# Reading an antibody interface with a bacterial SCP2 protein

The starting design is an antibody Fv modelled against a largely helical patch of its target, a bacterial SCP2 sterol-binding domain-containing protein. All structures and binding effects here are computed; none is measured.

Target sequence: MNSARLNTIDEVIASMPQRFQPEASRKLQADFQWQISGPGGRNFCLRVNDGSLQVVDGLVPEPSVTFSTDDVTYLRLVNGDIKGMTAILTRKLTMRGSIYLASKMDVIFK

Starting design: VH: QVQLQESGPGLVKPSQTLSLTCSFSGFSLSTSGVSIGWIRQPSGKGLEWLAHILWPDAKHYNPSLKSRLTISKDTSKNQVSLKITSVTAADTAVYFCAHHDLLDPEDVYWGQGTLVTVSS VL: DIQMTQSTSSLSASVGDRVTITCRASQSISKFLNWYQQKPGKAVKLLIYYASRLQSGVPSRFSGSGSGTDYTLTISSLQQEDFATYFCQQVLRFPFTFGQGTKLEIK

Predicted complex (target, then binder):
């Protein structure tokens, strides 16, 4: 599964059901908003509700956390070329919202 | 069984540097989601957050005190240290270290605190 | 920085009373709020995390509620051992700031 490289954001979104870890999302209700810039970018929200995932196209009204990055950086994150906290510390990924939810992303989605 | 224990000098003279150590067990500083912070409480007063350090080595400081604070870690000794320069009587307080597990919000652990008095 | 305000610094009540302690954030904290109990000479104890979730071992008379900027801690029937100071803390983002504390005194 994680050995295949993903080259577009549409491929990443299609992979989300396989990457999603339901057990890691128990008792969690959160909207993880992604705002991805660049030619291959798009907005989407990963809506997590106690072990279930819904991928919502576009922007939701009040997300629990918002991640902003460019398409190149996002693909590097998803392919494991850089870690999420490293991207935040180097300002290649910005976030607004909970540090707890940001920390959970790598556990909820593999 | 997460445990944290503060140690410090007890008494520090004005203008000197206060050095505090948090020794801990039950987790590693290299683990994803781990953070350790320092909080102080002057007698009869509220809790004031000072600084924290999280994996891999991100540091955050209380902006009103930032120029006087340095937080550091020694992963091999399971220790986190705080230095406060140019102390005054206003720095007299009980100092706590606390661990927040950023993956599990119910996992919050405090040390017992250590009193530091700034007096000539 | 997110500022936390507990407008009541001291509150007197009797055993058996229902007590409510309030906490306001300077901006929305999306329920990322902890409540703590501190007794003189004792370690700080986590009571409530994520605004409303009761920590293991905490009596069920304690409850938390709120959203956005406004949060409350409620003790449904005050007991003698509940004499303490209560602090809120936002844990949305660093620095994890505290309210000033509310000292609960038993009449």
């Amino acid at each position: 599964m994680n050995s295949a490289r993903l080259n577009t954001i549409d491929e990443v979104i299609a992979s989300m059901p396989q990457r999603f870890q339901p057990e890691a999302s128990r008792k969690l209700q959160a909207d993880f908003q992604w705002q991805i810039s660049g030619p291959g970018g798009r907005n989407f929200c990963l809506r997590v509700n106690d072990g279930s995932l819904q991928v919502v196209d576009g922007l939701v009204p009040e997300p629990s956390v918002t991640f902003s990055t460019d398409d190149v950086t996002y693909l590097r994150l998803v392919n494991g070329d850089i870690k999420g906290m490293t991207a935040i510390l180097t300002r290649k990924l910005t976030m607004r919202g909970s540090i707890y939810l940001a920390s959970k992303m790598d556990v909820i989605f593999k | 069984q997460v445990q944290l224990q503060e140690s410090g000098p007890g008494l520090v003279k004005p203008s000197q540097t206060l050095s505090l150590t948090c020794s801990f067990s039950g987790f590693s500083l290299s683990t994803s989601g781990v953070s350790i912070g320092w909080i102080r409480q002057p007698s009869g007063k509220g809790l004031e957050w000072l600084a924290h350090i999280l994996w891999p080595d991100a540091k955050h400081y209380n902006p009103s005190l930032k120029s006087r604070l340095t937080i550091s870690k020694d992963t091999s000794k399971n220790q986190v240290s705080l230095k406060i320069t140019s102390v005054t009587a206003a720095d007299t307080a009980v100092y706590f270290c606390a661990h927040h597990d950023l993956l599990d919000p119910e996992d919050v652990y405090w040390g017992q605190g250590t009193l530091v008095t700034v007096s000539s | 920085d997110i500022q936390m305000t507990q407008s009541t610094s001291s509150l007197s009540a009797s055993v058996g009373d229902r007590v409510t302690i309030t906490c306001r954030a300077s901006q929305s904290i999306s329920k990322f709020l902890n409540w703590y109990q501190q007794k003189p000479g004792k370690a700080v104890k986590l009571l409530i995390y994520y605004a409303s979730r009761l920590q293991s071992g905490v009596p069920s008379r304690f409850s938390g509620s709120g959203s956005g900027t406004d949060y409350t801690l409620t003790i449904s029937s005050l007991q003698q051992e509940d004499f303490a100071t209560y602090f809120c803390q936002q844990v949305l983002r660093f620095p994890f700031t505290f309210g000033q504390g509310t000292k609960l005194e038993i009449k």

Numbering runs sequentially along each chain, following no antibody scheme. Binder residues are marked VH or VL.

In CDR-H2, VH Trp55 rests on target Met85, while VH Pro56 and Ala58 meet target Leu89. CDR-H3 and CDR-L3 gather around target Ile99 and Tyr100, with VL Phe32 alongside, and VH Leu103 reaches target Ser103, Lys104 and Val107. This design is the first running best.

## Round 1: VL p.Phe32Tyr

VL Phe32, in CDR-L1, lies against target Ser98, Tyr100 and Leu101. Does the tyrosine variant gain or lose affinity?

Prediction: It gains affinity and becomes the running best. The ring keeps target Ser98 and Tyr100 but leaves Leu101, and VH Leu54 picks up target Met85. A new hydrogen bond to target Ser98 suggests that the added hydroxyl is responsible.

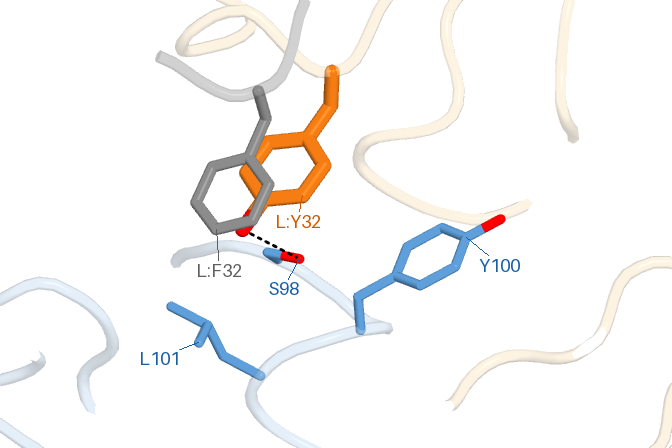
VL p.Phe32Tyr, with the old side chain gray, the new one orange, and target Ser98, Tyr100 and Leu101 blue. Dashes in these pictures mark polar contacts in a single prediction; the discussion ignores those that don't recur across predictions.

## Round 2: VL p.Arg93Tyr

VL Arg93, in CDR-L3, only grazes target Ile99. What is the call on tyrosine: keep, cut or indifferent?

Prediction: Cut; modelled binding worsens sharply. No reliable pose emerges, and the faint original contact does not explain so large a loss.

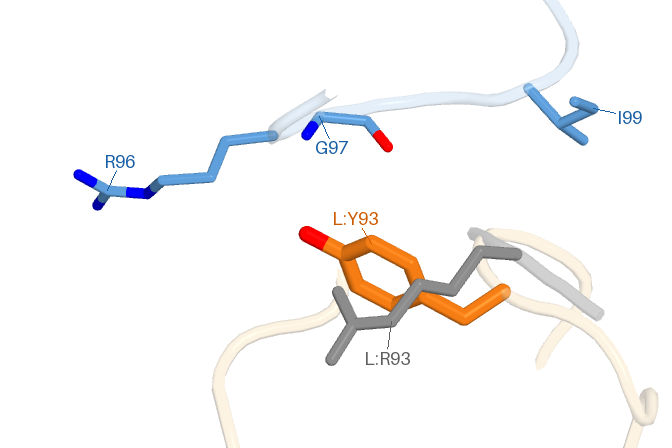
VL p.Arg93Tyr laid onto the earlier pose, near target Arg96, Gly97 and Ile99.

## Round 3: VH p.Leu102Phe

VH Leu102, in CDR-H3, nestles against target Ile99 and Tyr100. Does phenylalanine damage binding?

Prediction: It does; binding is expected to suffer badly. The placement becomes uncertain, perhaps because a rigid ring is too bulky for the space leucine fills.

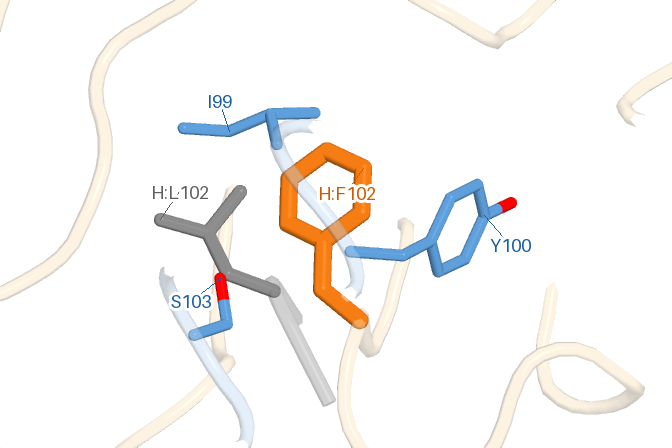
VH p.Leu102Phe beside target Ile99, Tyr100 and Ser103.

## Round 4: VL p.Tyr32Leu

VL Tyr32 hydrogen-bonds to target Ser98 and leans on target Tyr100. Does leucine improve or worsen binding?

Prediction: It worsens it greatly, leaving no dependable pose. Leucine is hydrophobic but has neither the flat ring nor the hydroxyl, and both probably matter.

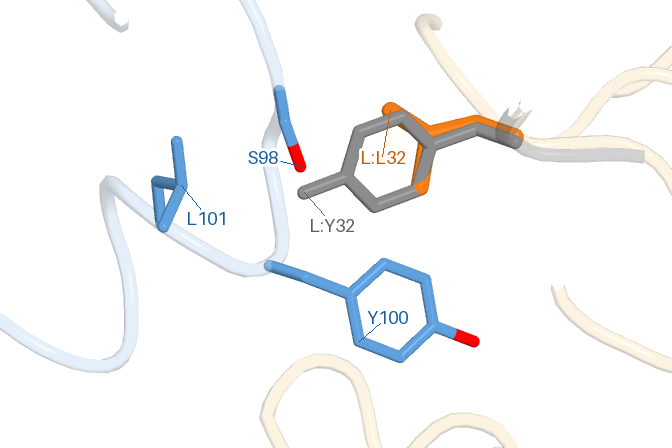
VL p.Tyr32Leu laid onto the earlier pose, with target Ser98, Tyr100 and Leu101.

## Round 5: VH p.Asp104Ile

VH Asp104, in CDR-H3, just brushes target Tyr100. What is the verdict on isoleucine?

Prediction: Neutral, so aspartate stays. Isoleucine makes the same marginal contact, which may be why trading a charge for a hydrophobic group matters little.

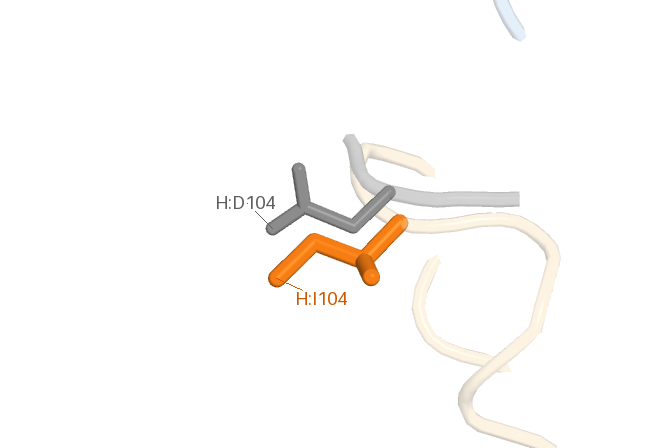
VH p.Asp104Ile, with no target residue close enough to draw.

## Round 6: VH p.Leu102Ile and p.Pro105Phe

In CDR-H3, VH Leu102 contacts target Ile99 and Tyr100, and VH Pro105 meets that same tyrosine. Would this pair of substitutions mature affinity?

Prediction: No, it severely erodes computed affinity, and the complex cannot be modelled with confidence. Altered branching, added bulk or the loss of proline's rigidity could disturb the loop, but neither substitution can be blamed alone.

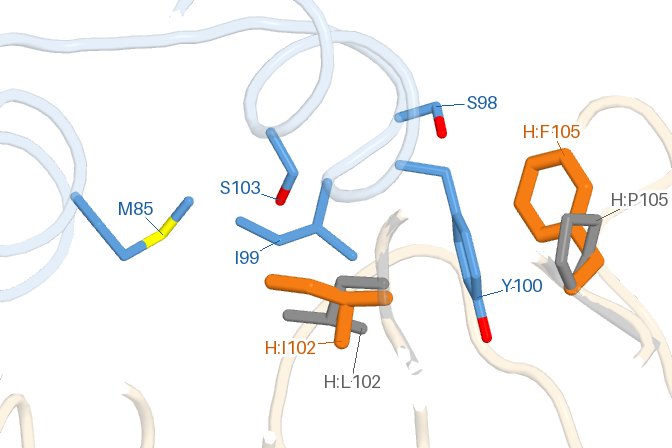
VH p.Leu102Ile and p.Pro105Phe laid onto the earlier pose, with target Met85, Ser98, Ile99, Tyr100 and Ser103.

## Round 7: VL p.Tyr32Ile

VL Tyr32 still sits against target Ser98 and Tyr100. Does an isoleucine variant gain or lose affinity compared with the running best?

Prediction: It loses a great deal, and its pose is unresolved. As with leucine, a branched aliphatic group seems a poor replacement for a hydrogen-bonding ring.

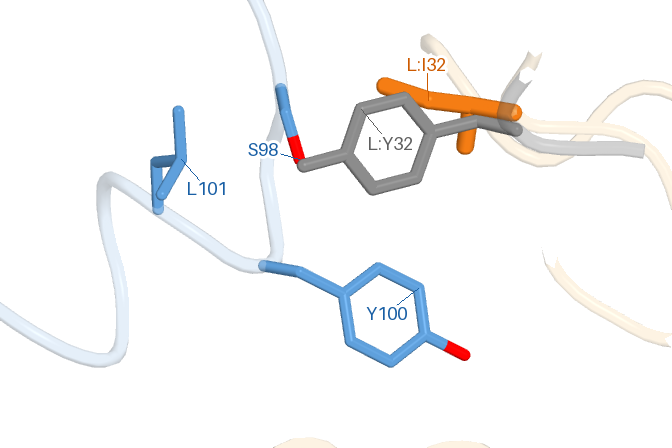
VL p.Tyr32Ile laid onto the earlier pose, with target Ser98, Tyr100 and Leu101.

## Round 8: VL p.Val91Pro

VL Val91, in CDR-L3, presses against target Tyr100. Is proline a keep, a cut or a matter of indifference?

Prediction: Cut; expected binding falls steeply. No trustworthy pose remains. Proline restricts the backbone and removes an amide hydrogen, so it may distort the loop.

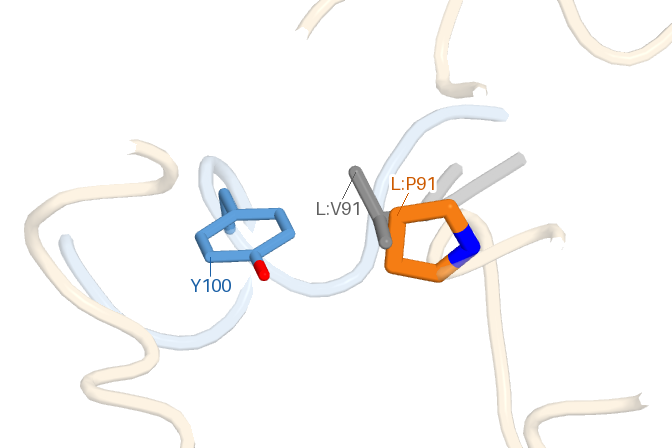
VL p.Val91Pro beside target Tyr100.

## Round 9: VH p.Pro56Glu and p.His100Tyr

In the running best, VH Pro56 in CDR-H2 touches target Lys83, while VH His100 in CDR-H3 skims target Tyr100. Do glutamate and tyrosine together damage binding?

Prediction: They don't; modelled binding improves, and both carry forward. VH Glu56 contacts target Lys83 and Met85 and hydrogen-bonds to the latter's backbone, although it sits near the like charge of target Asp106. VH Tyr100 remains peripheral. The new bond may help, but the two effects cannot be separated.

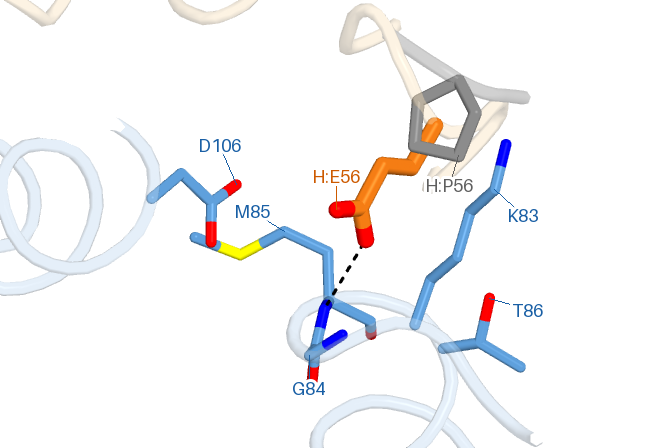
VH p.Pro56Glu among target Lys83, Gly84, Met85, Thr86 and Asp106.

## Round 10: VL p.Leu92Ile

VL Leu92, in CDR-L3, covers target Gly97 and Ser98 and shares a backbone-to-backbone hydrogen bond with target Ile99. Does isoleucine improve or worsen binding?

Prediction: It improves it, giving a new running best. Local contacts persist. Elsewhere, VH Leu54 and His60 gain target Leu89, VL Arg93 gains target Met95, and VH Glu56 loses its packing against target Met85. Branching nearer the backbone may subtly reseat the antibody.

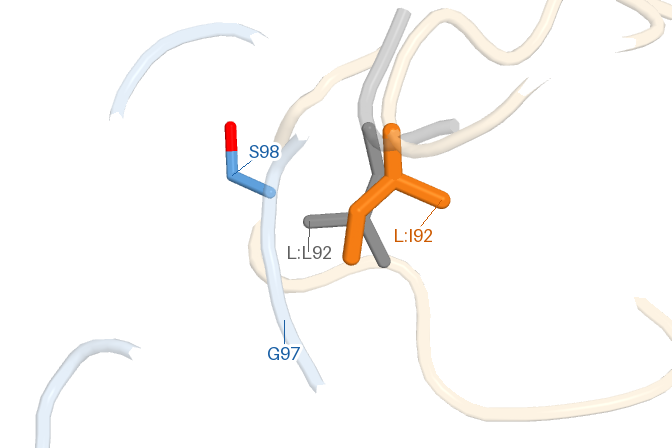
VL p.Leu92Ile beside target Gly97 and Ser98.

## Round 11: VH p.Ala58Arg

VH Ala58, in CDR-H2, now rests on target Met85. What is the verdict on arginine?

Prediction: Detrimental. Arginine only grazes target Met85, Ile88 and Ile99. VH Glu56 regains target Met85, but VH Leu54 loses target Met85 and Leu89, and VH Ser32 loses a hydrogen bond to target Asp106. The long side chain probably displaces its neighbours.

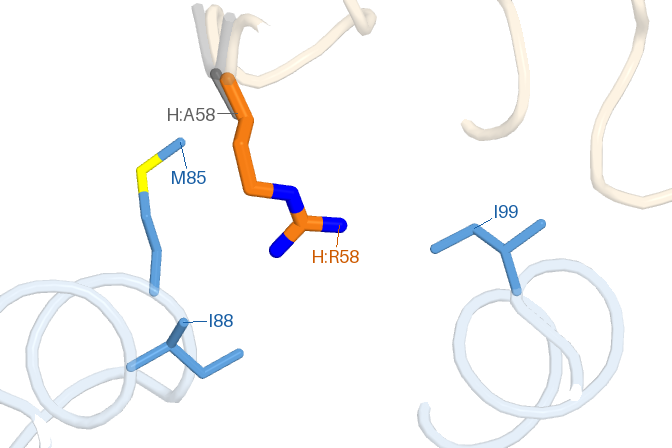
VH p.Ala58Arg near target Met85, Ile88 and Ile99, with the old binder laid onto the new pose.

## Round 12: VL p.Val91Leu

VL Val91 still adjoins target Tyr100. Would leucine count as affinity-maturing?

Prediction: No, computed affinity stays about flat, and valine remains. Leucine lightly touches target Ile99 and Tyr100. VH Glu56 gains packing against target Met85 and a hydrogen bond to the target Gly84 backbone, while VH Leu102 loses target Ile99. These shifts may cancel.

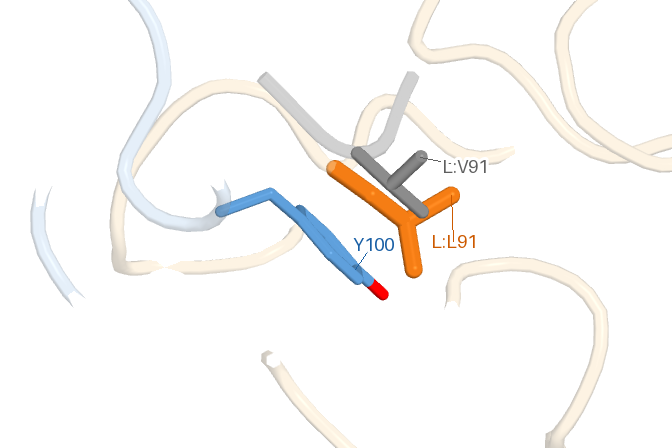
VL p.Val91Leu beside target Tyr100.

## Round 13: VL p.Tyr32Phe

VL Tyr32 contacts target Ser98 and Tyr100, hydrogen-bonding to the serine. Does returning to phenylalanine gain or lose affinity?

Prediction: It loses affinity. The ring keeps both neighbours, but the bond disappears, supporting a role for the hydroxyl. VH Ser32 and Trp55 also lose hydrogen bonds to target Asp106, and VH Leu54 leaves target Leu89.

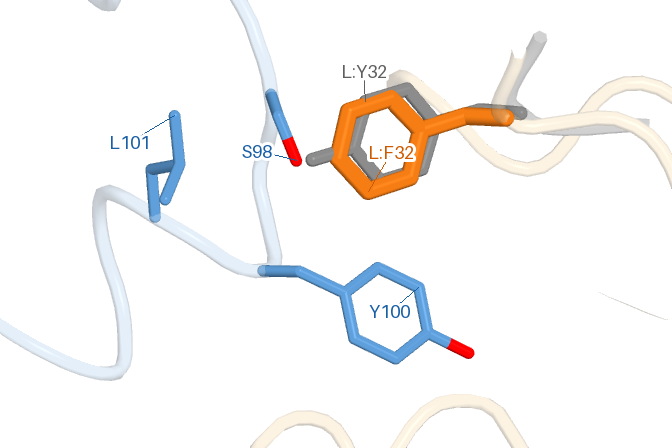
VL p.Tyr32Phe with target Ser98, Tyr100 and Leu101.

## Round 14: VH p.Ala58His

VH Ala58 offers target Met85 just a methyl group. What is the call on histidine: keep, cut or indifferent?

Prediction: Cut; modelled binding worsens. Histidine reaches target Met85, Thr86 and Leu89 and hydrogen-bonds to the threonine. However, VH Trp55 loses target Met85, VH Leu54 loses target Leu89, and VH Ser32 loses its bond to target Asp106. As with arginine, bulk here appears to cost the neighbours more than it earns.

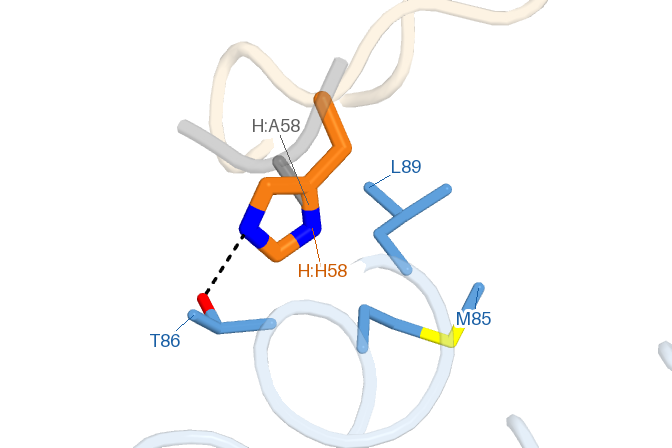
VH p.Ala58His with target Met85, Thr86 and Leu89.

## Round 15: VH p.His60Thr

VH His60, in CDR-H2, lies against target Leu89. Does threonine damage binding?

Prediction: It doesn't; binding is expected to improve, and this becomes the running best. Threonine keeps the same partner, so the contacts leave the gain unexplained. Its smaller, methyl-bearing side chain may suit the leucine better.

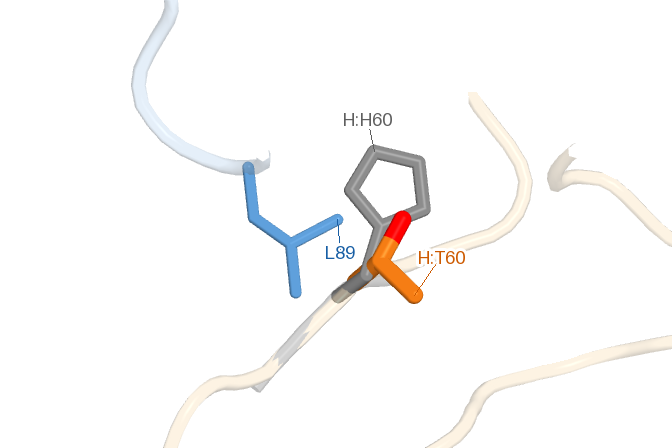
VH p.His60Thr beside target Leu89.

## Round 16: VH p.Trp55Ser

VH Trp55, in CDR-H2, spans target Met85, Ser103 and Asp106, hydrogen-bonding to the aspartate. Does serine improve or worsen binding?

Prediction: It worsens it. Serine makes no lasting contact, VH Leu54 loses target Leu89, and VH Leu102 loses target Ile99. Serine is probably too short to bridge the gap the indole fills.

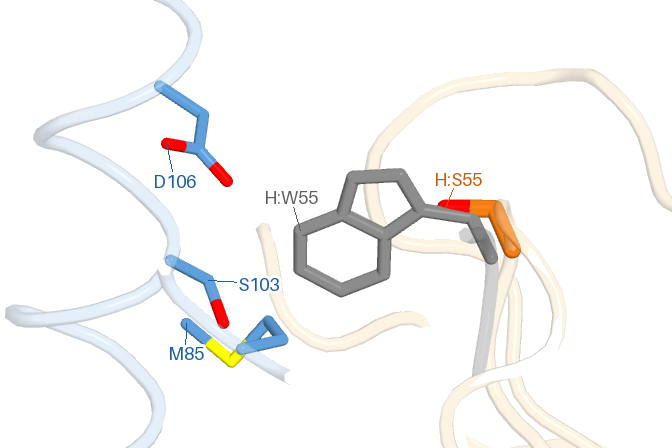
VH p.Trp55Ser with target Met85, Ser103 and Asp106.

## The overall best design

The round 15 design ranks best, with predicted binding far better than the start. It carries VH p.Pro56Glu, p.His60Thr and p.His100Tyr, plus VL p.Phe32Tyr and p.Leu92Ile, and its interface is modelled with confidence.

Final design: VH: QVQLQESGPGLVKPSQTLSLTCSFSGFSLSTSGVSIGWIRQPSGKGLEWLAHILWEDAKTYNPSLKSRLTISKDTSKNQVSLKITSVTAADTAVYFCAHYDLLDPEDVYWGQGTLVTVSS VL: DIQMTQSTSSLSASVGDRVTITCRASQSISKYLNWYQQKPGKAVKLLIYYASRLQSGVPSRFSGSGSGTDYTLTISSLQQEDFATYFCQQVIRFPFTFGQGTKLEIK

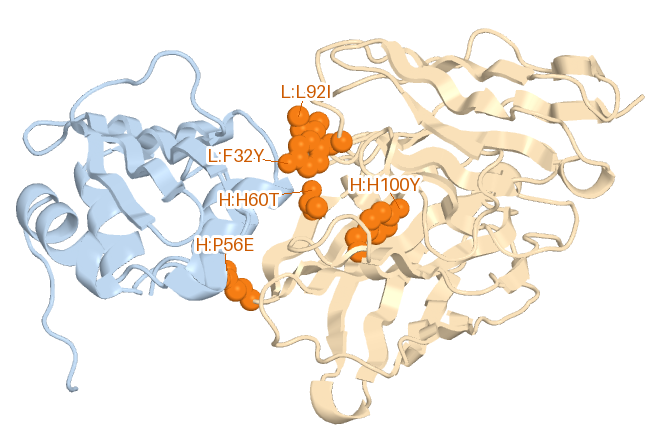
The final complex, with the target pale blue, the binder pale orange, and side chains that differ from the start as orange spheres.

## What this target wants

The predictions favor a close hydrophobic fit around target Ile99 and Tyr100, supplied by VH Leu102 and Pro105 and VL Val91, Phe94 and Phe96. Beside the target's Gly97–Ser98 loop, they prefer a hydroxyl-bearing ring at VL 32 and isoleucine over leucine at VL 92.

Around target Met85 and Leu89, they favor small side chains, alanine at VH 58 and threonine at VH 60, alongside VH Leu54 and a large, hydrogen-bonding VH Trp55 that reaches target Asp106. VH Glu56 and VH Tyr100 are supported only as a pair.

They tolerate isoleucine at VH 104 and leucine at VL 91. They argue against branched aliphatics at VL 32, proline at VL 91, tyrosine at VL 93, phenylalanine at VH 102, serine at VH 55, and bulk at VH 58, even when that bulk makes new contacts of its own.